# Side-chain substitutions in a minibinder against a RimI-like enzyme

The target is the ribosomal protein S18 acetylase RimI-like enzyme from Actinomycetospora.

Target sequence: MTLAVAPPVVRAARPDDLPAVAVHMRGMLERELGGYDPRLHADVDDLARAYLASPGTRLFVCLAEGRDGPVVAGTASVRPGGPKPAYVPEWLAARYAGRRVGQICRVWVDPAHRRLGVGRMLATEAARWASAAGYDPVCLHTNAAVPGALAFWTGFPGAVLVHDARPDPWSTVHFEIDPAVSGA

Starting minibinder sequence: MSKEVKDFADYMREFAEEKAPDDKEIYEEFQKDLKELANVDPSDTEKIKELQRKLRKLYVDVLEELEKQ

In silico complex, binder last:
């Protein structure tokens, strides 16, 4: 008998999801993203404070069916503010100064669930939520050395490359999302 | 050494010369790790990854200090 596989579910994270999300995120950092640093990844240490208790934030999870129940296939989050000014050129920091910037971050898809549209679903929900929350611009940055990451954002509807920081230490490329194109 | 590792090392060397002189201890740590990276066996991917991680931590140390100024 073949069990029907429910389609992956994308929704806002609930408190009960957070232990599994934290394991997923720490694993991604260790395996693919250059390691944990508390100055860059403090949200991972306390997801409830970062995303459930903080105004203007949202954490999305994609849950897929696993052998022993749902597993985290991926995440996406939105946080107020743009990139830290010290990490970007002065003109980009100035572009974001004084604006209600929202940043899509932590778009991290478990390797076992790649090529299933999980990233696209998560990024679409994050972008829609950020726009509805009144953020303008909506920005993000990605590590171009992570396989598929640059291609994903380059092909994402409404994504516009605004700055290529390479060869910075994380191969960083910055995008903004045009909400009129991203799936409205 | 691969092009990607060479580009990383060149970037970090330039960054340390431009931004790190304000903290002699951090500058010396940069130079130590960069020297090790330059001399590492190109096939020793785990050592290269370790040195890159150490250099990224120093990079963050400098940037966080500059933001306080």
């Amino acid at each position: 008998m073949t069990l029907a596989v429910a389609p992956p579910v994308v929704r806002a994270a609930r408190p009960d999801d957070l232990p599994a999300v934290a394991v997923h995120m720490r694993g991604m950092l260790e395996r693919e993203l250059g390691g944990y640093d508390p100055r860059l990844h403090a949200d991972v240490d306390d997801l409830a404070r970062a995303y459930l208790a903080s105004p203007g934030t949202r954490l999305f999870v994609c849950l897929a069916e696993g052998r022993d129940g749902p597993v985290v296939a991926g995440t996406a989050s939105v946080r107020p503010g743009g990139p830290k000014p010290a990490y970007v050129p002065e003109w980009l920091a100035a572009r974001y100064a004084g604006r209600r910037v929202g940043q899509i971050c932590r778009v991290w898809v478990d390797p076992a669930h790649r090529r299933l549209g999980v990233g696209r679903m998560l990024a679409t929900e994050a972008a829609r939520w950020a726009s509805a929350a009144g953020y303008d611009p909506v920005c993000l940055h990605t590590n171009a050395a992570v396989p598929g990451a640059l291609a994903f954002w380059t092909g994402f509807p409404g994504a516009v490359l605004v700055h290529d920081a390479r060869p910075d230490p994380w191969s960083t490329v910055h995008f903004e999302i045009d909400p009129a194109v991203s799936g409205a | 050494m691969s092009k990607e590792v060479k580009d990383f090392a060149d970037y970090m060397r330039e960054f340390a010369e431009e931004k790190a002189p304000d903290d002699k201890e951090i500058y010396e740590e940069f130079q130590k790790d960069l020297k090790e990276l330059a001399n590492v066996d190109p096939s020793d991917t785990e050592k290269i990854k370790e040195l890159q991680r150490k250099l990224r931590k120093l990079y963050v140390d400098v940037l966080e200090e500059l933001e306080k100024q």

Every structure and every effect on binding described here is a computational prediction, not a measurement.

1. Are the binder substitutions Y11R and V60Y positive, negative or null for affinity? Prediction: strongly negative, most likely. In the starting binder, Tyr11 on helix 1 rests against the target's Pro167, Asp168 and Pro169, while Val60 on helix 3 meets its Arg39, Leu40 and Trp170. The new design cannot be placed reliably on the target. Losing a ring against the prolines or crowding position 60 could each be responsible. The start remains the parent sequence, on which the next design is built.

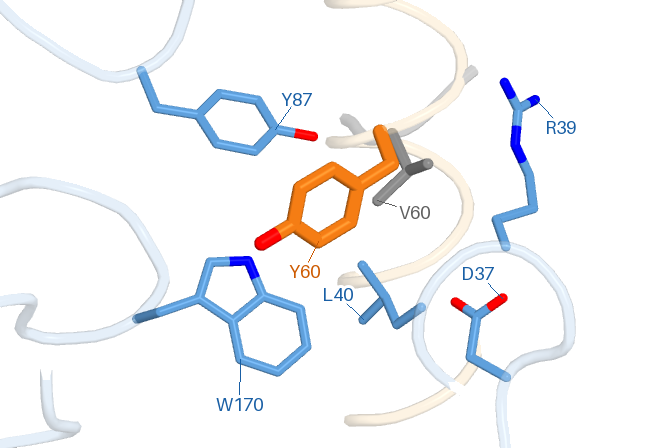
V60Y near target Arg39, Leu40 and Trp170, with the old side chain gray, the new one orange and target residues blue. Throughout, dashed lines are the polar contacts of just the one model drawn; the description keeps to bonds found in a majority of the models.

2. Suppose we swap in K49Y and Y59E: is that an upgrade for binding? Prediction: no, a large downgrade, with no dependable bound structure. On binder helix 3, Lys49 has no lasting target contact, but Tyr59 lies against target Tyr87, Pro169 and Trp170. Putting a charged glutamate among those rings is the likelier problem. Neither substitution is kept.

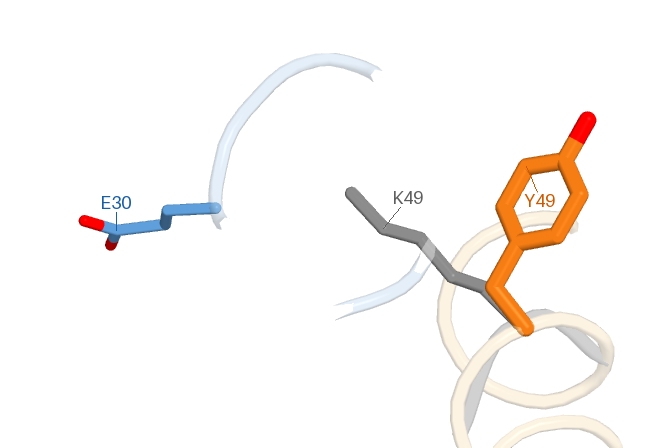
K49Y near target Glu30, with the variant laid onto the parent's pose.

3. Should the design with R53T and D61Y count as a downgrade from the parent sequence? Prediction: no, essentially a lateral move. Binder position 53 loses its faint contact with target Gly34, and Tyr61 only grazes target Arg39, where Asp61 forms a salt bridge. Target Tyr87 loses contact with binder Tyr59 but gains a hydrogen bond to binder Glu64, which may offset the losses. The parent sequence stays.

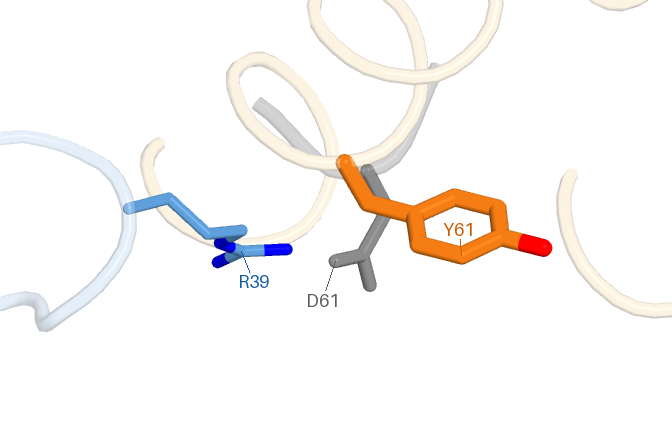
D61Y beside target Arg39.

4. In which direction do V60I and L63I shift affinity? Prediction: upward; affinity likely rises. Binder Ile60 keeps valine's contacts and, being one carbon larger, also reaches target Asp37. Ile63 sits against target Ala86 and Tyr87, as leucine does. Binder Lys57 trades a backbone hydrogen bond with target Arg39 for a salt bridge with Asp37. A snugger fit along helix 3 is plausible, though neither substitution is tested alone. Both enter the parent sequence.

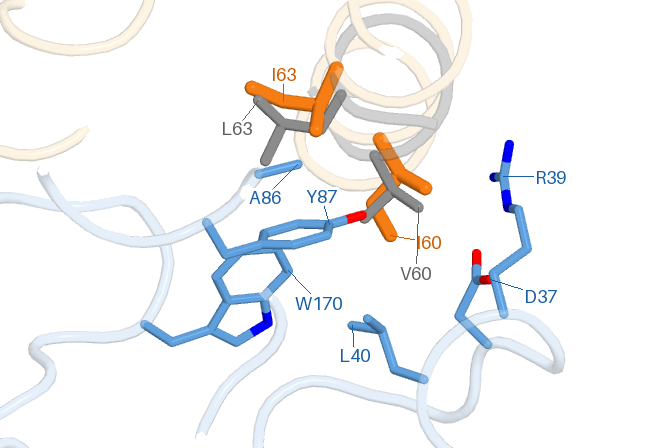
V60I and L63I among target Asp37, Arg39, Leu40, Ala86, Tyr87 and Trp170.

5. What do E14K, K19N and L66K do to binding? Prediction: they strengthen it. Binder positions 14 and 19 lie on helix 1 and position 66 on helix 3. None touches the target consistently before or after, so the contacts do not explain the gain. All three are carried forward.

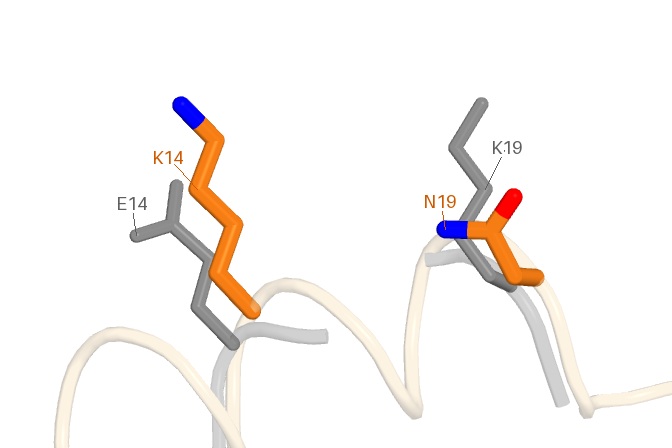
E14K and K19N, with no target residue close enough to draw.

6. How do F8M, I60L and D61E rate for affinity: positive, negative or null? Prediction: most likely very negative. Binder Met8 still meets target Pro169, but without phenylalanine's flat ring. Leu60 exchanges target Asp37 for Tyr87, and the longer Glu61 loses the salt bridge to target Arg39. Two other links present in the parent also disappear: binder Arg53's salt bridge to target Glu30 and binder Glu64's hydrogen bond to target Tyr87. These conservative substitutions may together unseat the helix, and all are dropped.

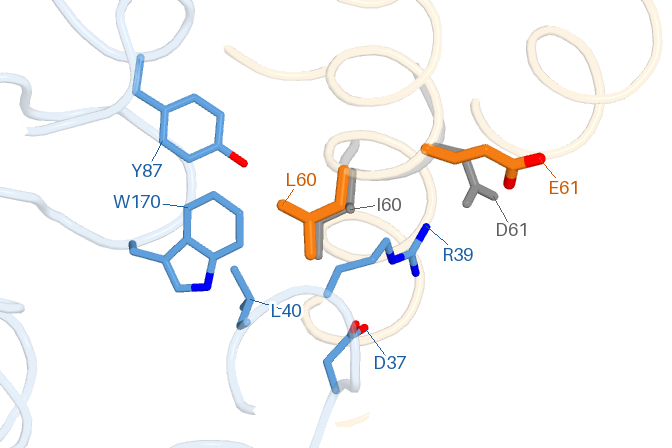
I60L and D61E near target Asp37, Arg39, Leu40, Tyr87 and Trp170.

7. Would swapping in D7G and E50R be an upgrade? Prediction: no, more of a wash. Binder Asp7 leans on target Pro167, which glycine hardly reaches, and position 50 has no stable contact either way. The Asp7 contact therefore seems to contribute little. The parent sequence is unchanged.

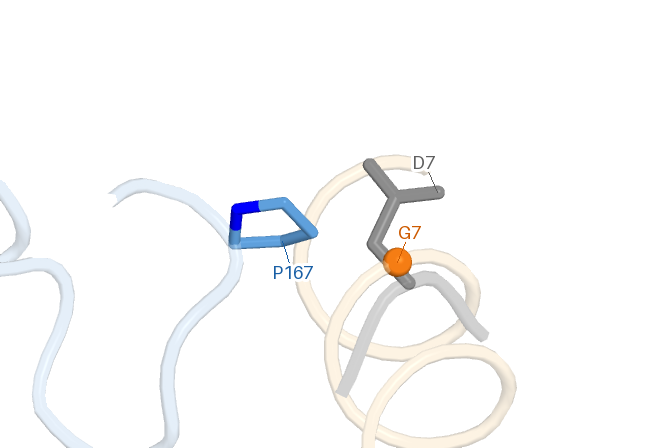
D7G beside target Pro167.

8. Is the design with D61S and I63L a downgrade, an upgrade or a lateral move? Prediction: a downgrade. Binder Ser61 offers target Arg39 a hydrogen bond in place of a salt bridge, while Leu63 keeps the contacts with target Ala86 and Tyr87. Binder Lys57 regains its backbone bond to Arg39, but binder Glu64 loses its bond to Tyr87. The missing charge or the altered branching could account for the decline. Neither substitution is retained.

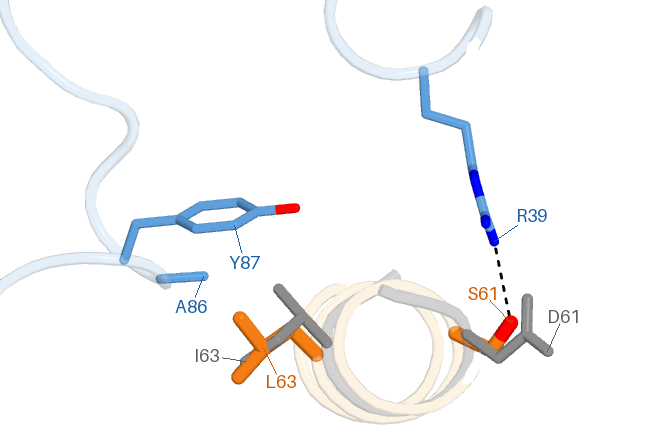
I63L and D61S with target Arg39, Ala86 and Tyr87.

9. Which way do Y59V and D61E move affinity? Prediction: downward, and likely a long way. Binder Val59 still touches target Pro169 and Trp170 but falls short of Tyr87. Glu61 again fails to pair with target Arg39, and binder Arg53 separates from target Glu30. Reduced packing and lost charge pairs may both contribute. The parent sequence stands.

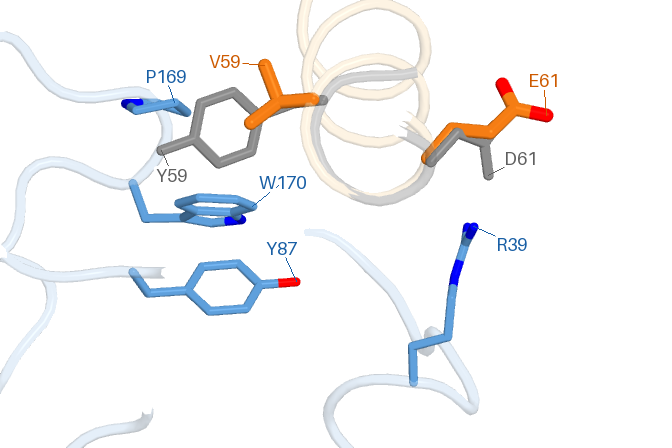
Y59V and D61E with target Arg39, Tyr87, Pro169 and Trp170.

10. What happens to binding with D61Y and E64Y? Prediction: it weakens sharply. Binder Tyr61 gives up the salt bridge to target Arg39. Tyr64 bonds to that arginine's backbone and touches target Lys84, but lacks glutamate's bond to target Tyr87. Binder Glu67 gains a salt bridge to Lys84 as binder Arg53 loses its own. Since design 3 tolerates D61Y, suspicion falls on E64Y, or on removing both acids beside Arg39. The design is set aside.

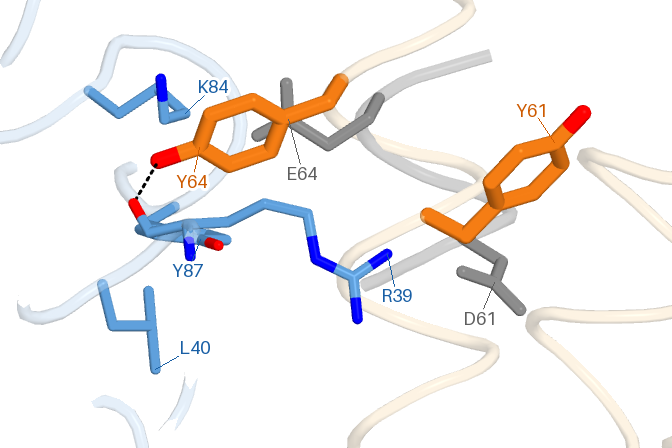
E64Y and D61Y near target Arg39, Leu40, Lys84 and Tyr87.

11. Are D7G, P21G and R53N positive, negative or null for affinity? Prediction: null, most likely. Binder Asn53 replaces the salt bridge to target Glu30 with a hydrogen bond to the backbone of target Gly34. Gly7 only brushes target Pro167, and binder loop position 21 stays out of the interface. Binder Glu64 gains a salt bridge to target Lys84, while Ile60 leaves target Asp37. These exchanges may roughly cancel, and the parent sequence is kept.

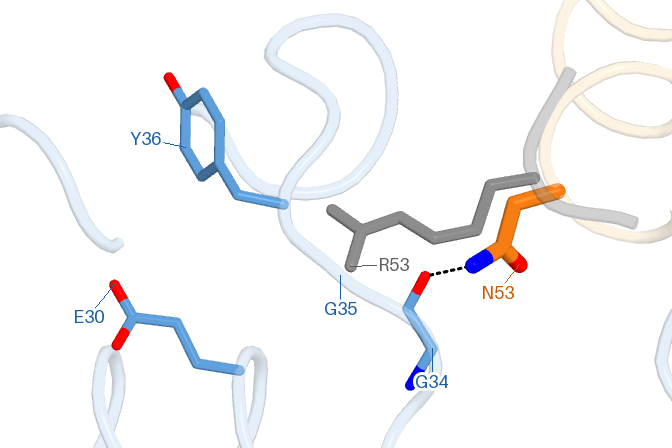
R53N near target Glu30, Gly34, Gly35 and Tyr36.

12. Suppose F8L and E64M go in: does that upgrade binding? Prediction: no, it is a severe downgrade. In the parent, binder Phe8 covers target Pro169, and Glu64 lies against target Arg39 while hydrogen bonding to Tyr87. Leucine lacks the ring and methionine the carboxylate, so either loss could matter, but there is no trustworthy bound structure to inspect. Both are discarded.

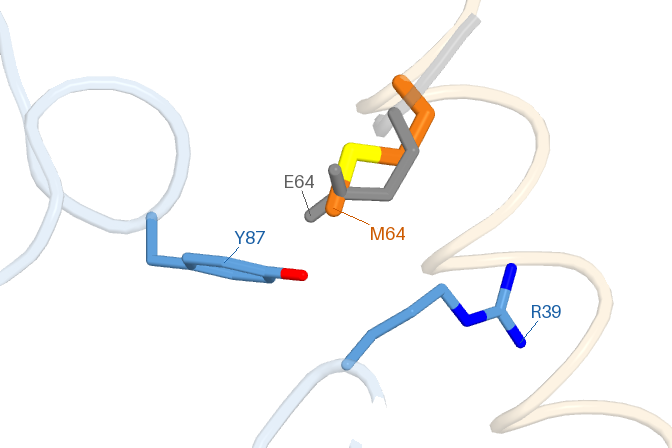
E64M with target Arg39 and Tyr87.

13. Should F8D with Y59V be considered a step down, up or sideways from the parent sequence? Prediction: a large step down. The binder loses two aromatic rings that meet target Pro169, and no convincing binding arrangement emerges. An aspartate and a small valine probably cover this nonpolar surface poorly. The parent sequence carries on.

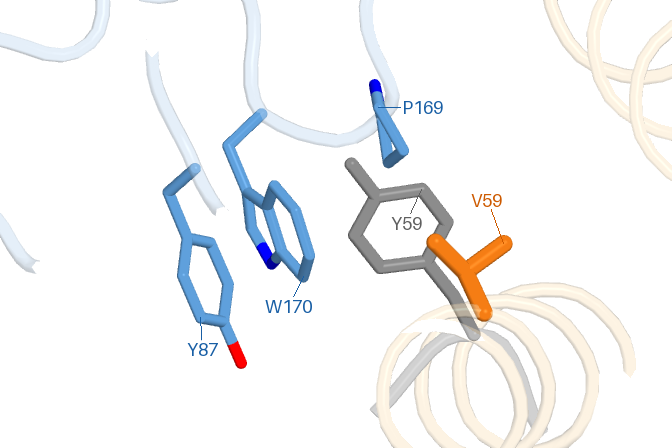
Y59V with target Tyr87, Pro169 and Trp170.

14. In which direction do D33L, E46A and R53N push affinity? Prediction: neither; it is likely unchanged. Binder positions 33, on helix 2, and 46, on helix 3, make no persistent contact. Asn53 rests on target Gly34 instead of pairing with Glu30, and the contacts of binder Glu64 and Ile60 shift as in design 11. The Glu30 salt bridge again looks replaceable. Nothing is carried forward.

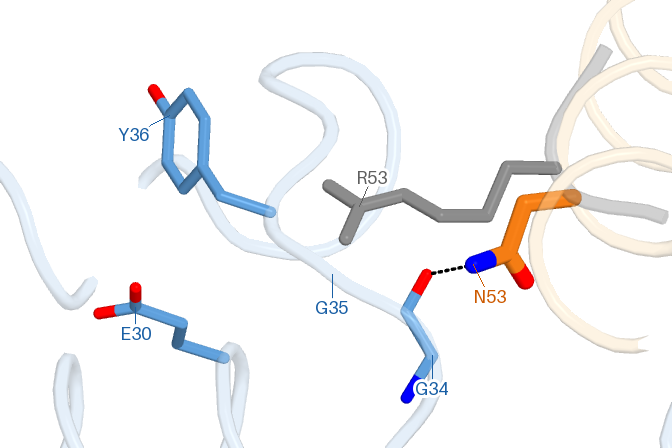
R53N beside target Glu30, Gly34, Gly35 and Tyr36.

15. What do I60Y and E64D do to binding? Prediction: they weaken it greatly. Binder Tyr60 adds hydrogen bonds with target Arg39 and Trp170, and Asp64 trades the bond to target Tyr87 for a salt bridge to Arg39. Despite these and other new contacts, binder Asp7, Arg53 and Tyr59 part from target Pro167, Glu30 and Tyr87, respectively. The bulky tyrosine may displace the binder, which would also fit design 1. Neither substitution stays.

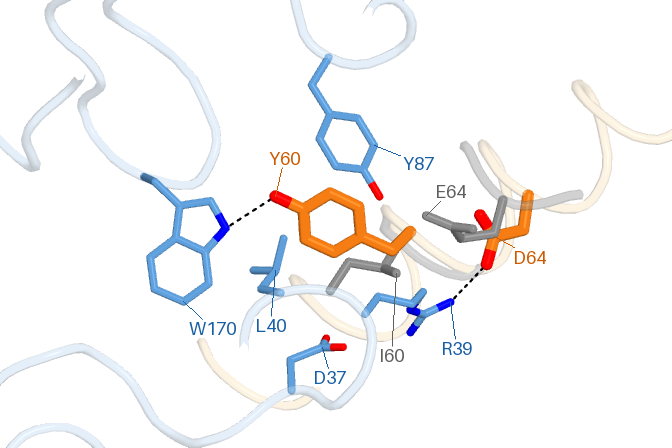
I60Y and E64D among target Asp37, Arg39, Leu40, Tyr87 and Trp170.

16. Do R53S and I60V rate as positive, negative or null for affinity? Prediction: most likely null. Binder Ser53 loses the salt bridge to target Glu30 and only skims Gly34. Val60 lets go of target Asp37 but keeps Arg39, Leu40 and Trp170. Valine thus seems adequate, hinting that L63I contributes to the gain in design 4. The parent sequence remains.

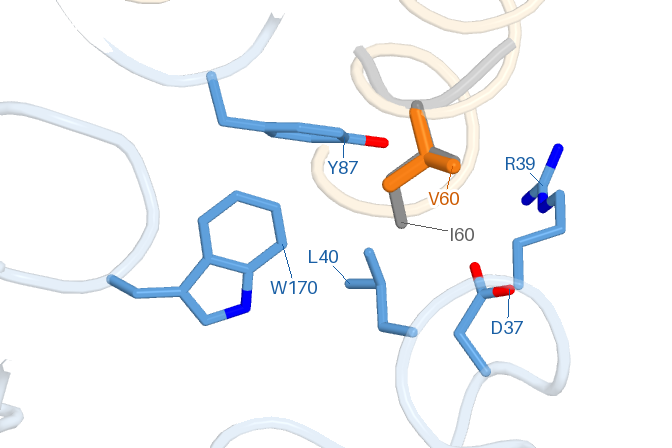
I60V with target Asp37, Arg39, Leu40, Tyr87 and Trp170.

The best overall is design 5, which carries E14K, K19N, V60I, L63I and L66K and is predicted to bind far better than the start.

Final sequence: MSKEVKDFADYMRKFAEENAPDDKEIYEEFQKDLKELANVDPSDTEKIKELQRKLRKLYIDVIEEKEKQ

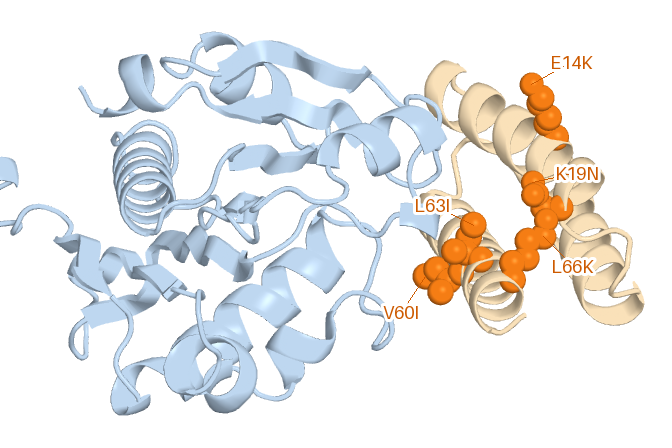
The final complex, with the target pale blue, the binder pale orange and side chains that differ from the start as orange spheres.

The predictions favor a binder that presents aromatic rings at positions 8, 11 and 59 to the target loop running from Pro167 to Trp170. Binder Met12 and Arg56 also touch this loop but are never varied. Along helix 3, the models prefer compact, beta-branched side chains: isoleucine or valine at 60, against target Leu40 and Trp170, and probably isoleucine at 63, against target Ala86 and Tyr87. They also favor the binder's acidic Asp61 and Glu64 beside target Arg39, while binder positions 7 and 53 tolerate change.

Because the substitutions always come in groups, these preferences are inferences. On that basis, the predictions argue against replacing the aromatic rings, putting tyrosine at 60, lengthening Asp61 to glutamate or giving up Glu64.